# Side-chain changes in a minibinder against holo-[acyl-carrier-protein] synthase

One arginine stood out on a helix of the target, holo-[acyl-carrier-protein] synthase from Bacteroidota. The starting 66-residue minibinder met it with four side chains, two forming salt bridges and two packing against it. All structures and binding outcomes here were computed predictions, and none was measured experimentally.

Target sequence: MILGIGTDLVETARLARRLDDRQFLETVFTSAEIKYCLSKGHPEQHLAARFAAKEAYMKALGTGWSKHADFKEIEVQNSPEGGPLIVLSGATKRYFDKSELKDIFVSLSHTSQHAVAYIIITK

Starting binder: MRVIFEFKADGLADFFAEDLQMRLNGEVDDPNFDVSKMKSADELAEAMAARAKSLAGKNVTVTIER

Structure prediction before any mutation:
Amino acid sequence: MILGIGTDLVETARLARRLDDRQFLETVFTSAEIKYCLSKGHPEQHLAARFAAKEAYMKALGTGWSKHADFKEIEVQNSPEGGPLIVLSGATKRYFDKSELKDIFVSLSHTSQHAVAYIIITK
Amino acid sequence: MRVIFEFKADGLADFFAEDLQMRLNGEVDDPNFDVSKMKSADELAEAMAARAKSLAGKNVTVTIER
């Protein structure tokens, strides 16, 4: 059963302006996300997609306030097949498990100017 | 009422200010930050605090002075 769906659209320029701001990046993204995205030819597009995924997750959760989710605790990883997947940690994961939620599905896309993410959470 | 945000880095503060302005100006549709459904300044302050903590975690301290 679908608990919720979320989508978010992020201008890549918001991340492009902050590519050299290590404290910003380390606060919002995991070390693995930073390493992956900075290895790409257009890091801002990949960072924007991950930021959009974190936002879309919170929208799909539908709790009103974001107090049950921390951006850094919502990690976008790549499956062995290369597609994106979400891995939760910390208090964000504990809330997900306590709420007896089942699966998180994610899809990402981007252009030079925008990134979009879709999240479906099941229960 | 004052809401005070202390970020560990100027870049975090700048990003949060941009993020908050977009929501207050209606430039972003965010059901988790819908000013039209807030019934008091306290609700707005709590929503801003929750957003800051979600974004920055331990890298922000929020004080609400009533």

That arginine, Arg14, faced the binder's first helix, while the binder's second helix lay against target Phe71 and the loop between them passed target Lys59. Each round changed the best design so far, called the reference, and was judged against it.

## Round 1: P31E

Binder Pro31, in the loop between the helices, packed against target Lys59. In simulations of the complex, the P31E variant was predicted to bind about as favorably as the reference, and proline was kept.

Glu31 only grazed Lys59, and binder Asn32 lost a hydrogen bond to the backbone of target Gly64. Placing an acid near the lysine produced no salt bridge, which may explain the lack of gain.

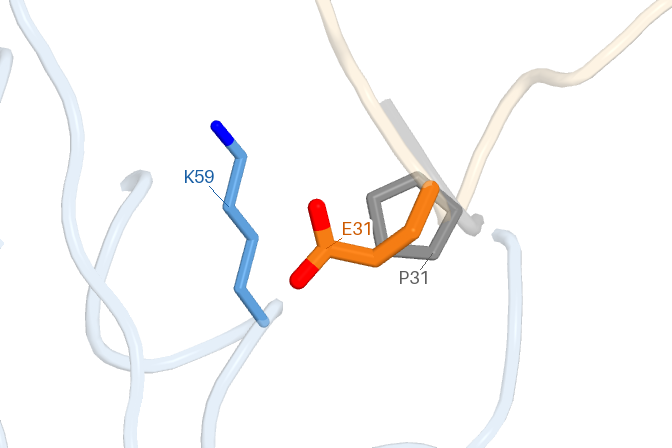
P31E beside target Lys59, with the old side chain in gray, the new one in orange and the target in blue. Throughout, dashed lines are the polar contacts of just the one model drawn; the text counts only contacts that most of the models share.

## Round 2: S54L

Binder Ser54, on the second helix, touched target Ser66 and Phe71 and hydrogen-bonded to the backbones of Ala69 and Phe71. For S54L, predicted binding was higher, and the variant became the reference.

Leu54 packed against target Met58, Ala69, Asp70 and Phe71 and kept the backbone-to-backbone bond with Phe71. Covering this partly nonpolar patch probably outweighed losing the bond to Ala69 and binder Asn32's packing against target Gly64.

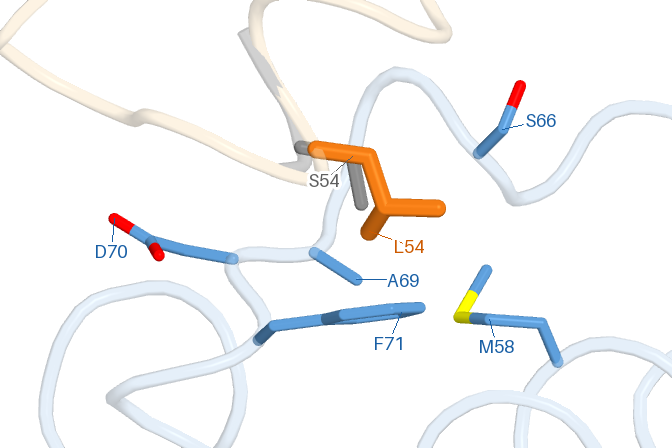
S54L among target Met58, Ser66, Ala69, Asp70 and Phe71.

## Round 3: E18Q and A50T

Binder Glu18, on the first helix, formed salt bridges with target Arg14, Arg17 and Arg18, while Ala50, on the second, rested against target Lys67. My guess from the models was that E18Q with A50T greatly weakened binding, and neither was kept.

The variant could not be placed on the target with confidence. Glutamine has glutamate's shape without its charge, so lost salt bridges were a plausible cause, though the threonine may have contributed.

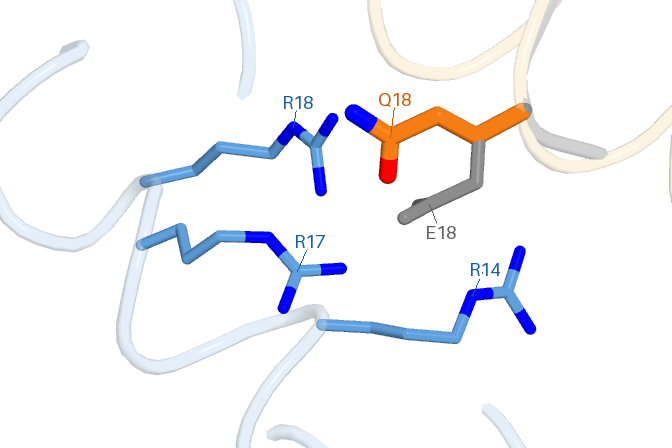
E18Q laid onto the earlier design's pose, with target Arg14, Arg17 and Arg18.

## Round 4: E18I and D29Y

E18I replaced the same arginine-facing glutamate, and D29Y replaced a binder loop aspartate that had a backbone hydrogen bond with target Lys59. In simulations, this variant was predicted to bind far less favorably than the reference, and it was dropped.

No reliable pose emerged. Isoleucine, like glutamine, offered the arginines no negative charge, which again suggested a need for the acid, but the bulky tyrosine's effect could not be separated out.

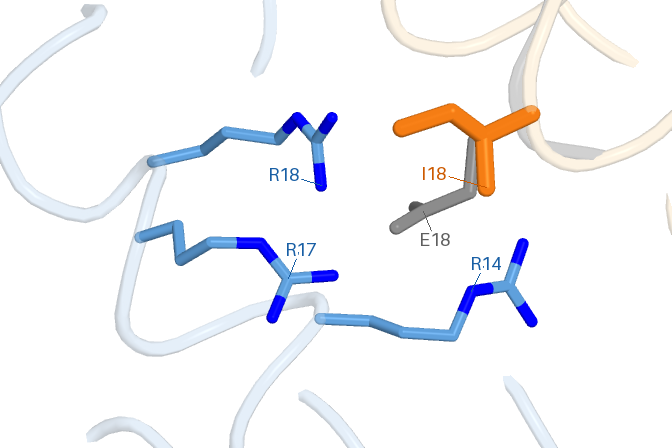
E18I overlaid on the earlier design's pose, beside target Arg14, Arg17 and Arg18.

## Round 5: F15L and A56G

Binder Phe15, on the first helix, nestled among target Arg14, Arg18, Phe24 and Phe51, while Ala56, on the second, just brushed target Thr27. For F15L with A56G, predicted binding was much lower, and the reference stood.

The binder's position was uncertain. Leucine may have been a poor substitute for a flat ring among arginines and aromatics, and glycine may also have loosened the second helix.

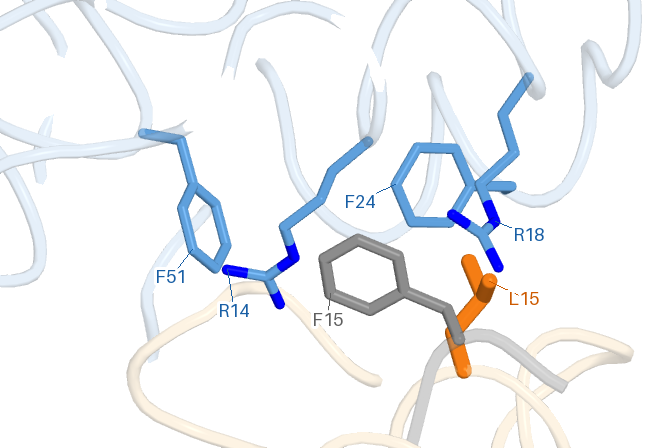
F15L laid onto the earlier design's pose, among target Arg14, Arg18, Phe24 and Phe51.

## Round 6: D19A and N32D

Binder Asp19, on the first helix, paired with target Arg14 but also sat near the like-charged Glu55. Asn32, in the binder's loop, hydrogen-bonded to the backbone of target Gly64. My reading of the predictions was that D19A with N32D weakened binding severely, and both were discarded.

The models gave no dependable arrangement. Alanine removed a charge partner for Arg14, and aspartate lacks asparagine's side-chain hydrogen-bond donor, so either could have outweighed any relief from repulsion.

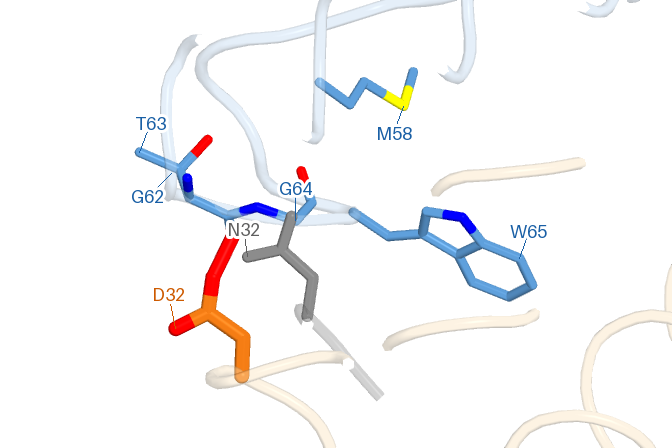
N32D with target Met58, Gly62, Thr63, Gly64 and Trp65.

## Round 7: A9S and D29Q

Both changes fell in binder loops, where Ala9 touched target Gln23 and Asp29 made its backbone hydrogen bond with target Lys59. In simulations, the variant with A9S and D29Q was predicted to bind more favorably than the reference, and so replaced it.

Ser9 and Gln29 made the same contacts as their predecessors, so the contacts did not explain the gain, and neither change could be credited alone.

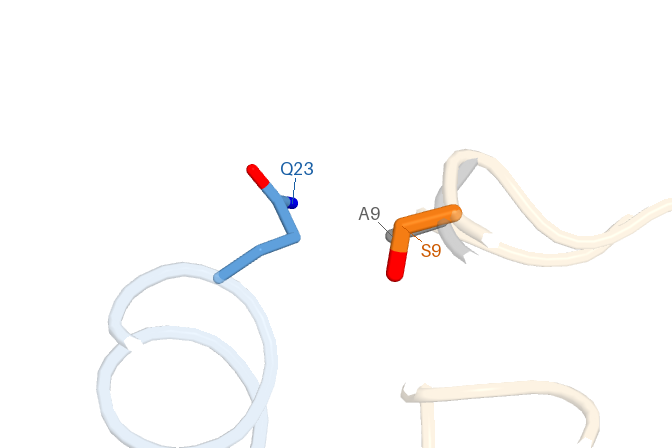
A9S next to target Gln23.

## Round 8: L12E and R51L

Binder Leu12, on the first helix, lay against target Phe24 and Thr27, and Arg51, on the second, formed a salt bridge with target Glu55. For L12E with R51L, computed binding was far lower, and neither was carried forward.

The complex had no trustworthy pose. One change put a charge against an aromatic surface and the other took away an acid's partner, and either mismatch might have been enough.

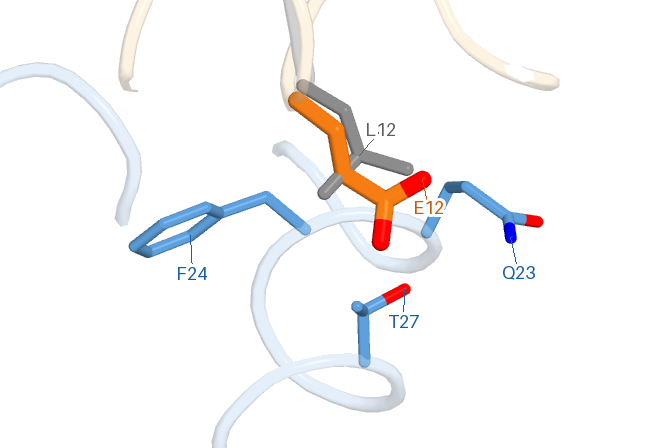
L12E overlaid on the earlier design's pose, near target Gln23, Phe24 and Thr27.

## Round 9: E43G and G57Y

Binder Glu43, on the second helix, had no lasting target contact, and Gly57, in the following loop, skimmed target Asp70. My guess from the models was that E43G with G57Y weakened binding, so the reference stayed.

Tyr57 packed against Asp70, Gly43 made no steady contact, and binder Asn32, Phe33 and Arg51 gained packing against target Trp65. These additions did not account for the decline. Putting glycine into a helix, or removing it from a loop, may have destabilized the binder's fold.

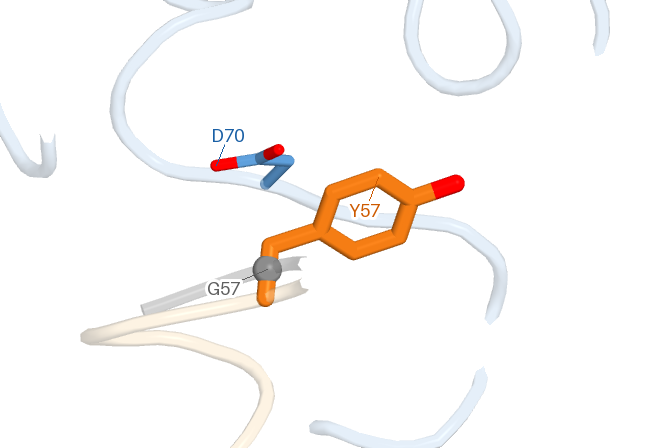
G57Y beside target Asp70.

## Round 10: R23G and L55R

Binder Arg23, on the first helix, formed a salt bridge with target Glu55, and Leu55, on the second, packed against target Phe51 and Phe71. From simulations, the variant with R23G and L55R was expected to bind far less favorably than the reference, and it was set aside.

The pose shifted, Gly23 made no steady contact, and the binder's loop lost hydrogen bonds to target Met58 and Lys59. Binder Arg55 paired with target Glu55 but came close to Arg14. Repulsion and lost leucine packing may have outweighed new contacts from binder Phe15 and Phe16, though the glycine could share the blame.

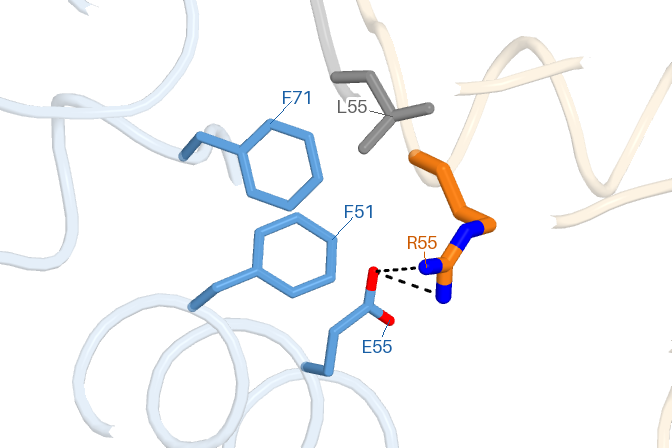
L55R with target Phe51, Glu55 and Phe71.

## Round 11: G11Y and F15E

On the binder's first helix, Gly11 lightly touched target Asp21, and Phe15 sat among target Arg14, Arg18, Phe24 and Phe51. For G11Y with F15E, predicted binding was much lower, and both were dropped.

The binder found no convincing placement. Glutamate might suit the arginines but probably could not replace a ring against two phenylalanines, and tyrosine may have crowded position 11.

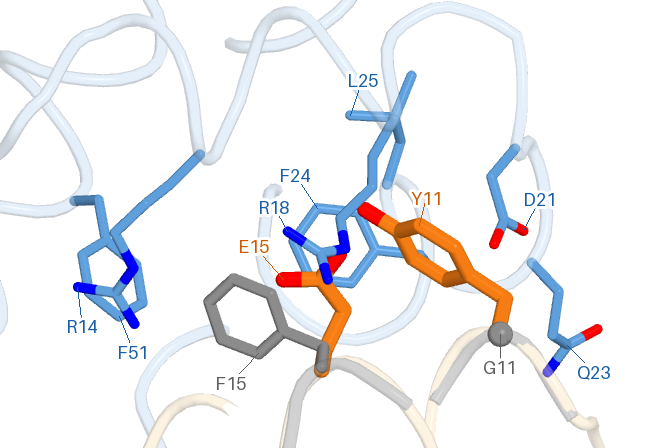
F15E and G11Y laid onto the earlier design's pose, with target Arg14, Arg18, Asp21, Gln23, Phe24, Leu25 and Phe51.

## Round 12: L54S

Binder Leu54 covered target Met58, Ala69, Asp70 and Phe71, and L54S restored the starting serine. My reading of the predictions was that this weakened binding, and leucine stayed.

Serine regained its hydrogen bond to the Ala69 backbone and kept the backbone bond with Phe71, but packed only against Phe71. This supported the inference that broad packing was worth more here than an extra polar contact.

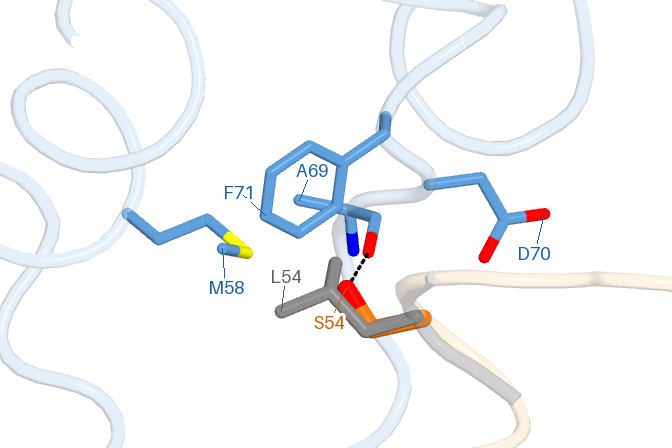
L54S among target Met58, Ala69, Asp70 and Phe71.

## Round 13: D30Y and N59Y

In the binder's loops, Asp30 sat near the like-charged target Glu55, and Asn59 both touched and hydrogen-bonded to target Thr27. In simulations, the variant with D30Y and N59Y was predicted to bind far less favorably, leaving the reference in place.

Tyr30 hydrogen-bonded to target Glu55 and packed against it, Met58, Lys59, Gly64 and Trp65, while binder Arg23, Phe33 and Arg51 also met Trp65. Tyr59 still touched Thr27 but lost the hydrogen bond, and binder Asn32 lost its bond to the Met58 backbone. Those losses may have mattered, but the contacts did not readily explain so large a drop.

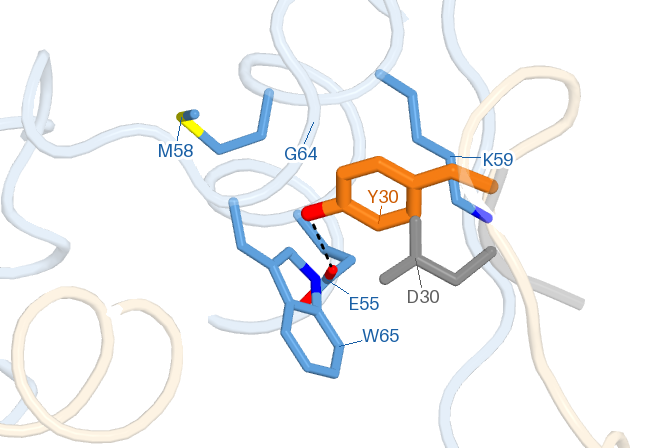
D30Y with target Glu55, Met58, Lys59, Gly64 and Trp65.

## Round 14: D14L

Binder Asp14, on the first helix, formed a salt bridge with target Arg18. For D14L, modelled binding was lower, and aspartate was retained.

Leu14 scarcely reached Arg18, binder Phe15 stopped packing against that arginine, and binder Glu18 lost its salt bridge with target Arg14. The aspartate probably helped arrange the arginines for its neighbors.

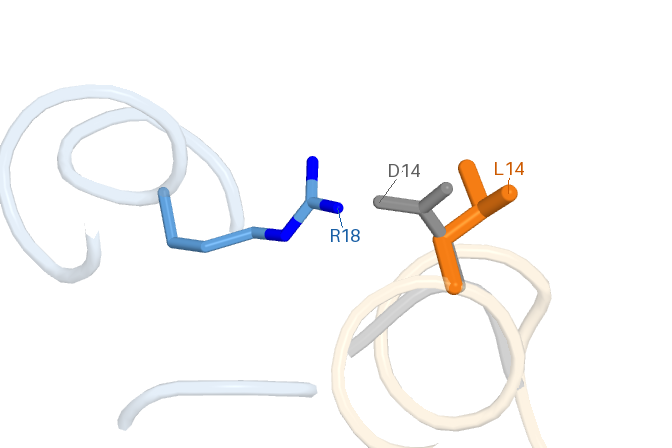
D14L next to target Arg18.

## Round 15: A41D and A50I

On the binder's second helix, Ala41 had no consistent target contact, and Ala50 by now only grazed target Lys67. My guess from the models was that A41D with A50I strengthened binding, and the pair entered the reference.

Ile50 packed against target Ser66 and Lys67, while Asp41 stayed off the interface. The larger side chain plausibly filled a gap, although the aspartate could have helped through overall charge or helix stability.

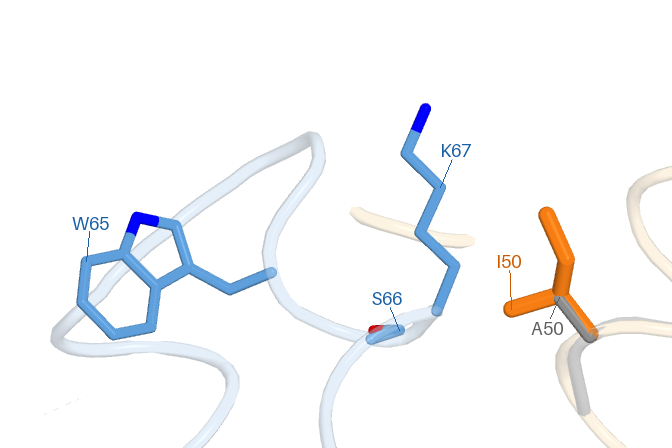
A50I beside target Trp65, Ser66 and Lys67.

## Round 16: G11A

Binder Gly11, on the first helix, made glancing contact with target Asp21 and Phe24. From simulations, the G11A variant was expected to bind far less favorably than the reference, and glycine stayed.

Ala11 packed against Asp21. Farther away, binder Asn32 traded its contacts with target Gly62 and Thr63 for packing against Gly64, and binder Ile50 met target Trp65. Even a methyl group may have kept the helix from seating closely, which would also fit the earlier result with tyrosine.

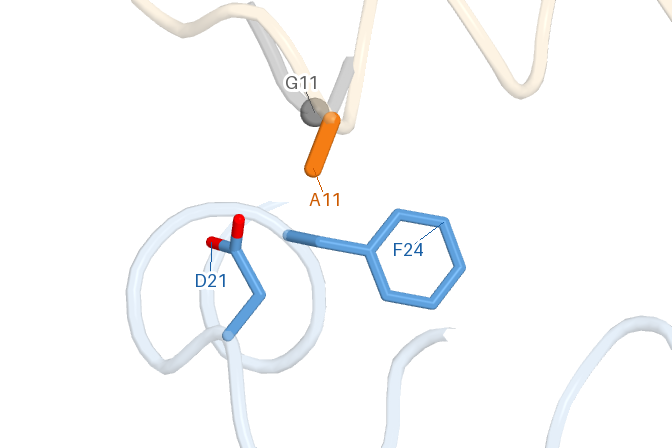
G11A with target Asp21 and Phe24.

## Round 17: L54S

Binder Leu54 still covered target Met58, Ala69, Asp70 and Phe71, now with Ile50 one helical turn away. For L54S in this setting, predicted binding was lower, and the reference held.

Serine again bonded to the Ala69 and Phe71 backbones and packed only against Phe71. The binder's loop gained contacts with target Lys59 and Gly64 but lost those with Gly62 and Thr63. The nearby isoleucine apparently could not make up for the leucine.

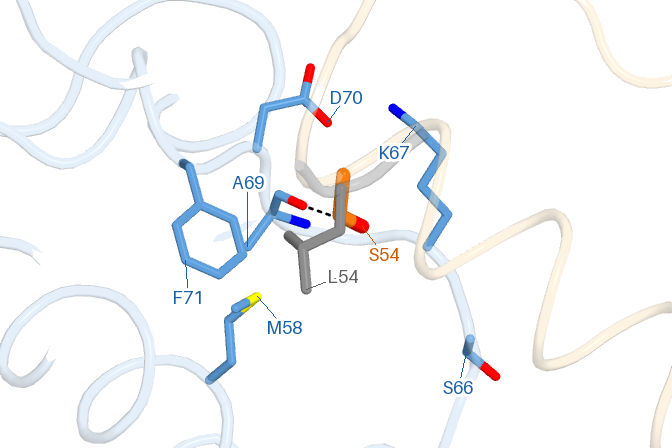
L54S with target Met58, Ser66, Lys67, Ala69, Asp70 and Phe71.

## Round 18: M22V

Binder Met22, on the first helix, lay against target Arg14. My reading of the predictions was that M22V greatly weakened binding, and methionine was kept.

Val22 made no steady target contact. Binder Gln29 and Asp30 lost contacts with target Lys59, Asn32 moved from target Gly62 to Gly64, and Ile50 touched target Trp65. Valine was probably too short to reach the arginine, and it also favors helices less than methionine does.

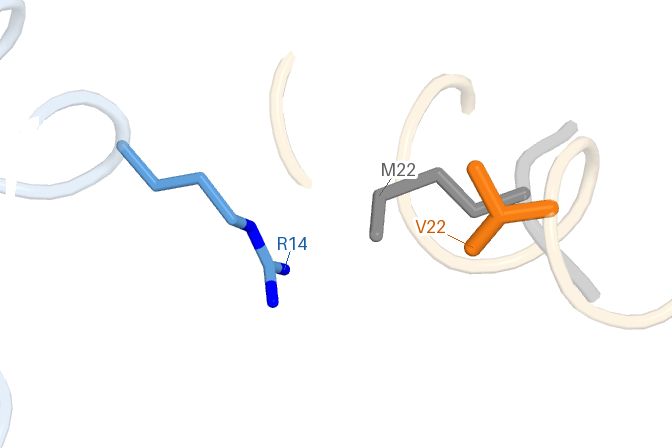
M22V near target Arg14.

## The design with A9S, D29Q, A41D, A50I and S54L

The best design came from round 15. It was predicted to bind far better than the start, and its interface was modelled with confidence.

Final binder: MRVIFEFKSDGLADFFAEDLQMRLNGEVQDPNFDVSKMKSDDELAEAMAIRAKLLAGKNVTVTIER

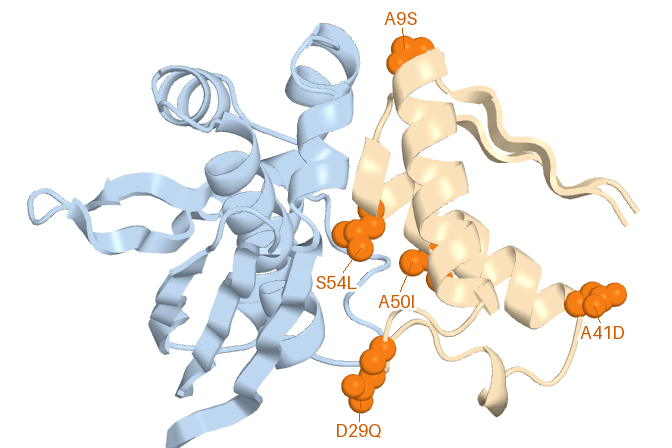
The whole final complex, with the target in pale blue, the binder in pale orange and the side chains that differ from the start as orange spheres.

## What this target wanted from a binder

The predictions favored a first helix that met target Arg14, Arg17 and Arg18 with both charge and packing: acids at binder positions 14, 18 and 19, an aromatic ring at 15 and a long nonpolar side chain at 22. Near target Phe24, they favored glycine at 11 and leucine at 12. On the second helix they preferred leucine to serine at 54, against target Met58 and Phe71. Single changes supported the choices at 11, 14, 22 and 54, while the others rested on paired changes.

With that same caution, the favored binder had isoleucine at 50 against target Ser66 and Lys67, arginines at 23 and 51 for target Glu55, and hydrogen-bonding asparagines at 32 and 59. The predictions argued against neutralizing the arginine-facing acids, enlarging position 11, shortening 22 or 54, and putting charges at 12, 15 or 55. Nor did they favor the variants with new loop tyrosines, even where those added contacts.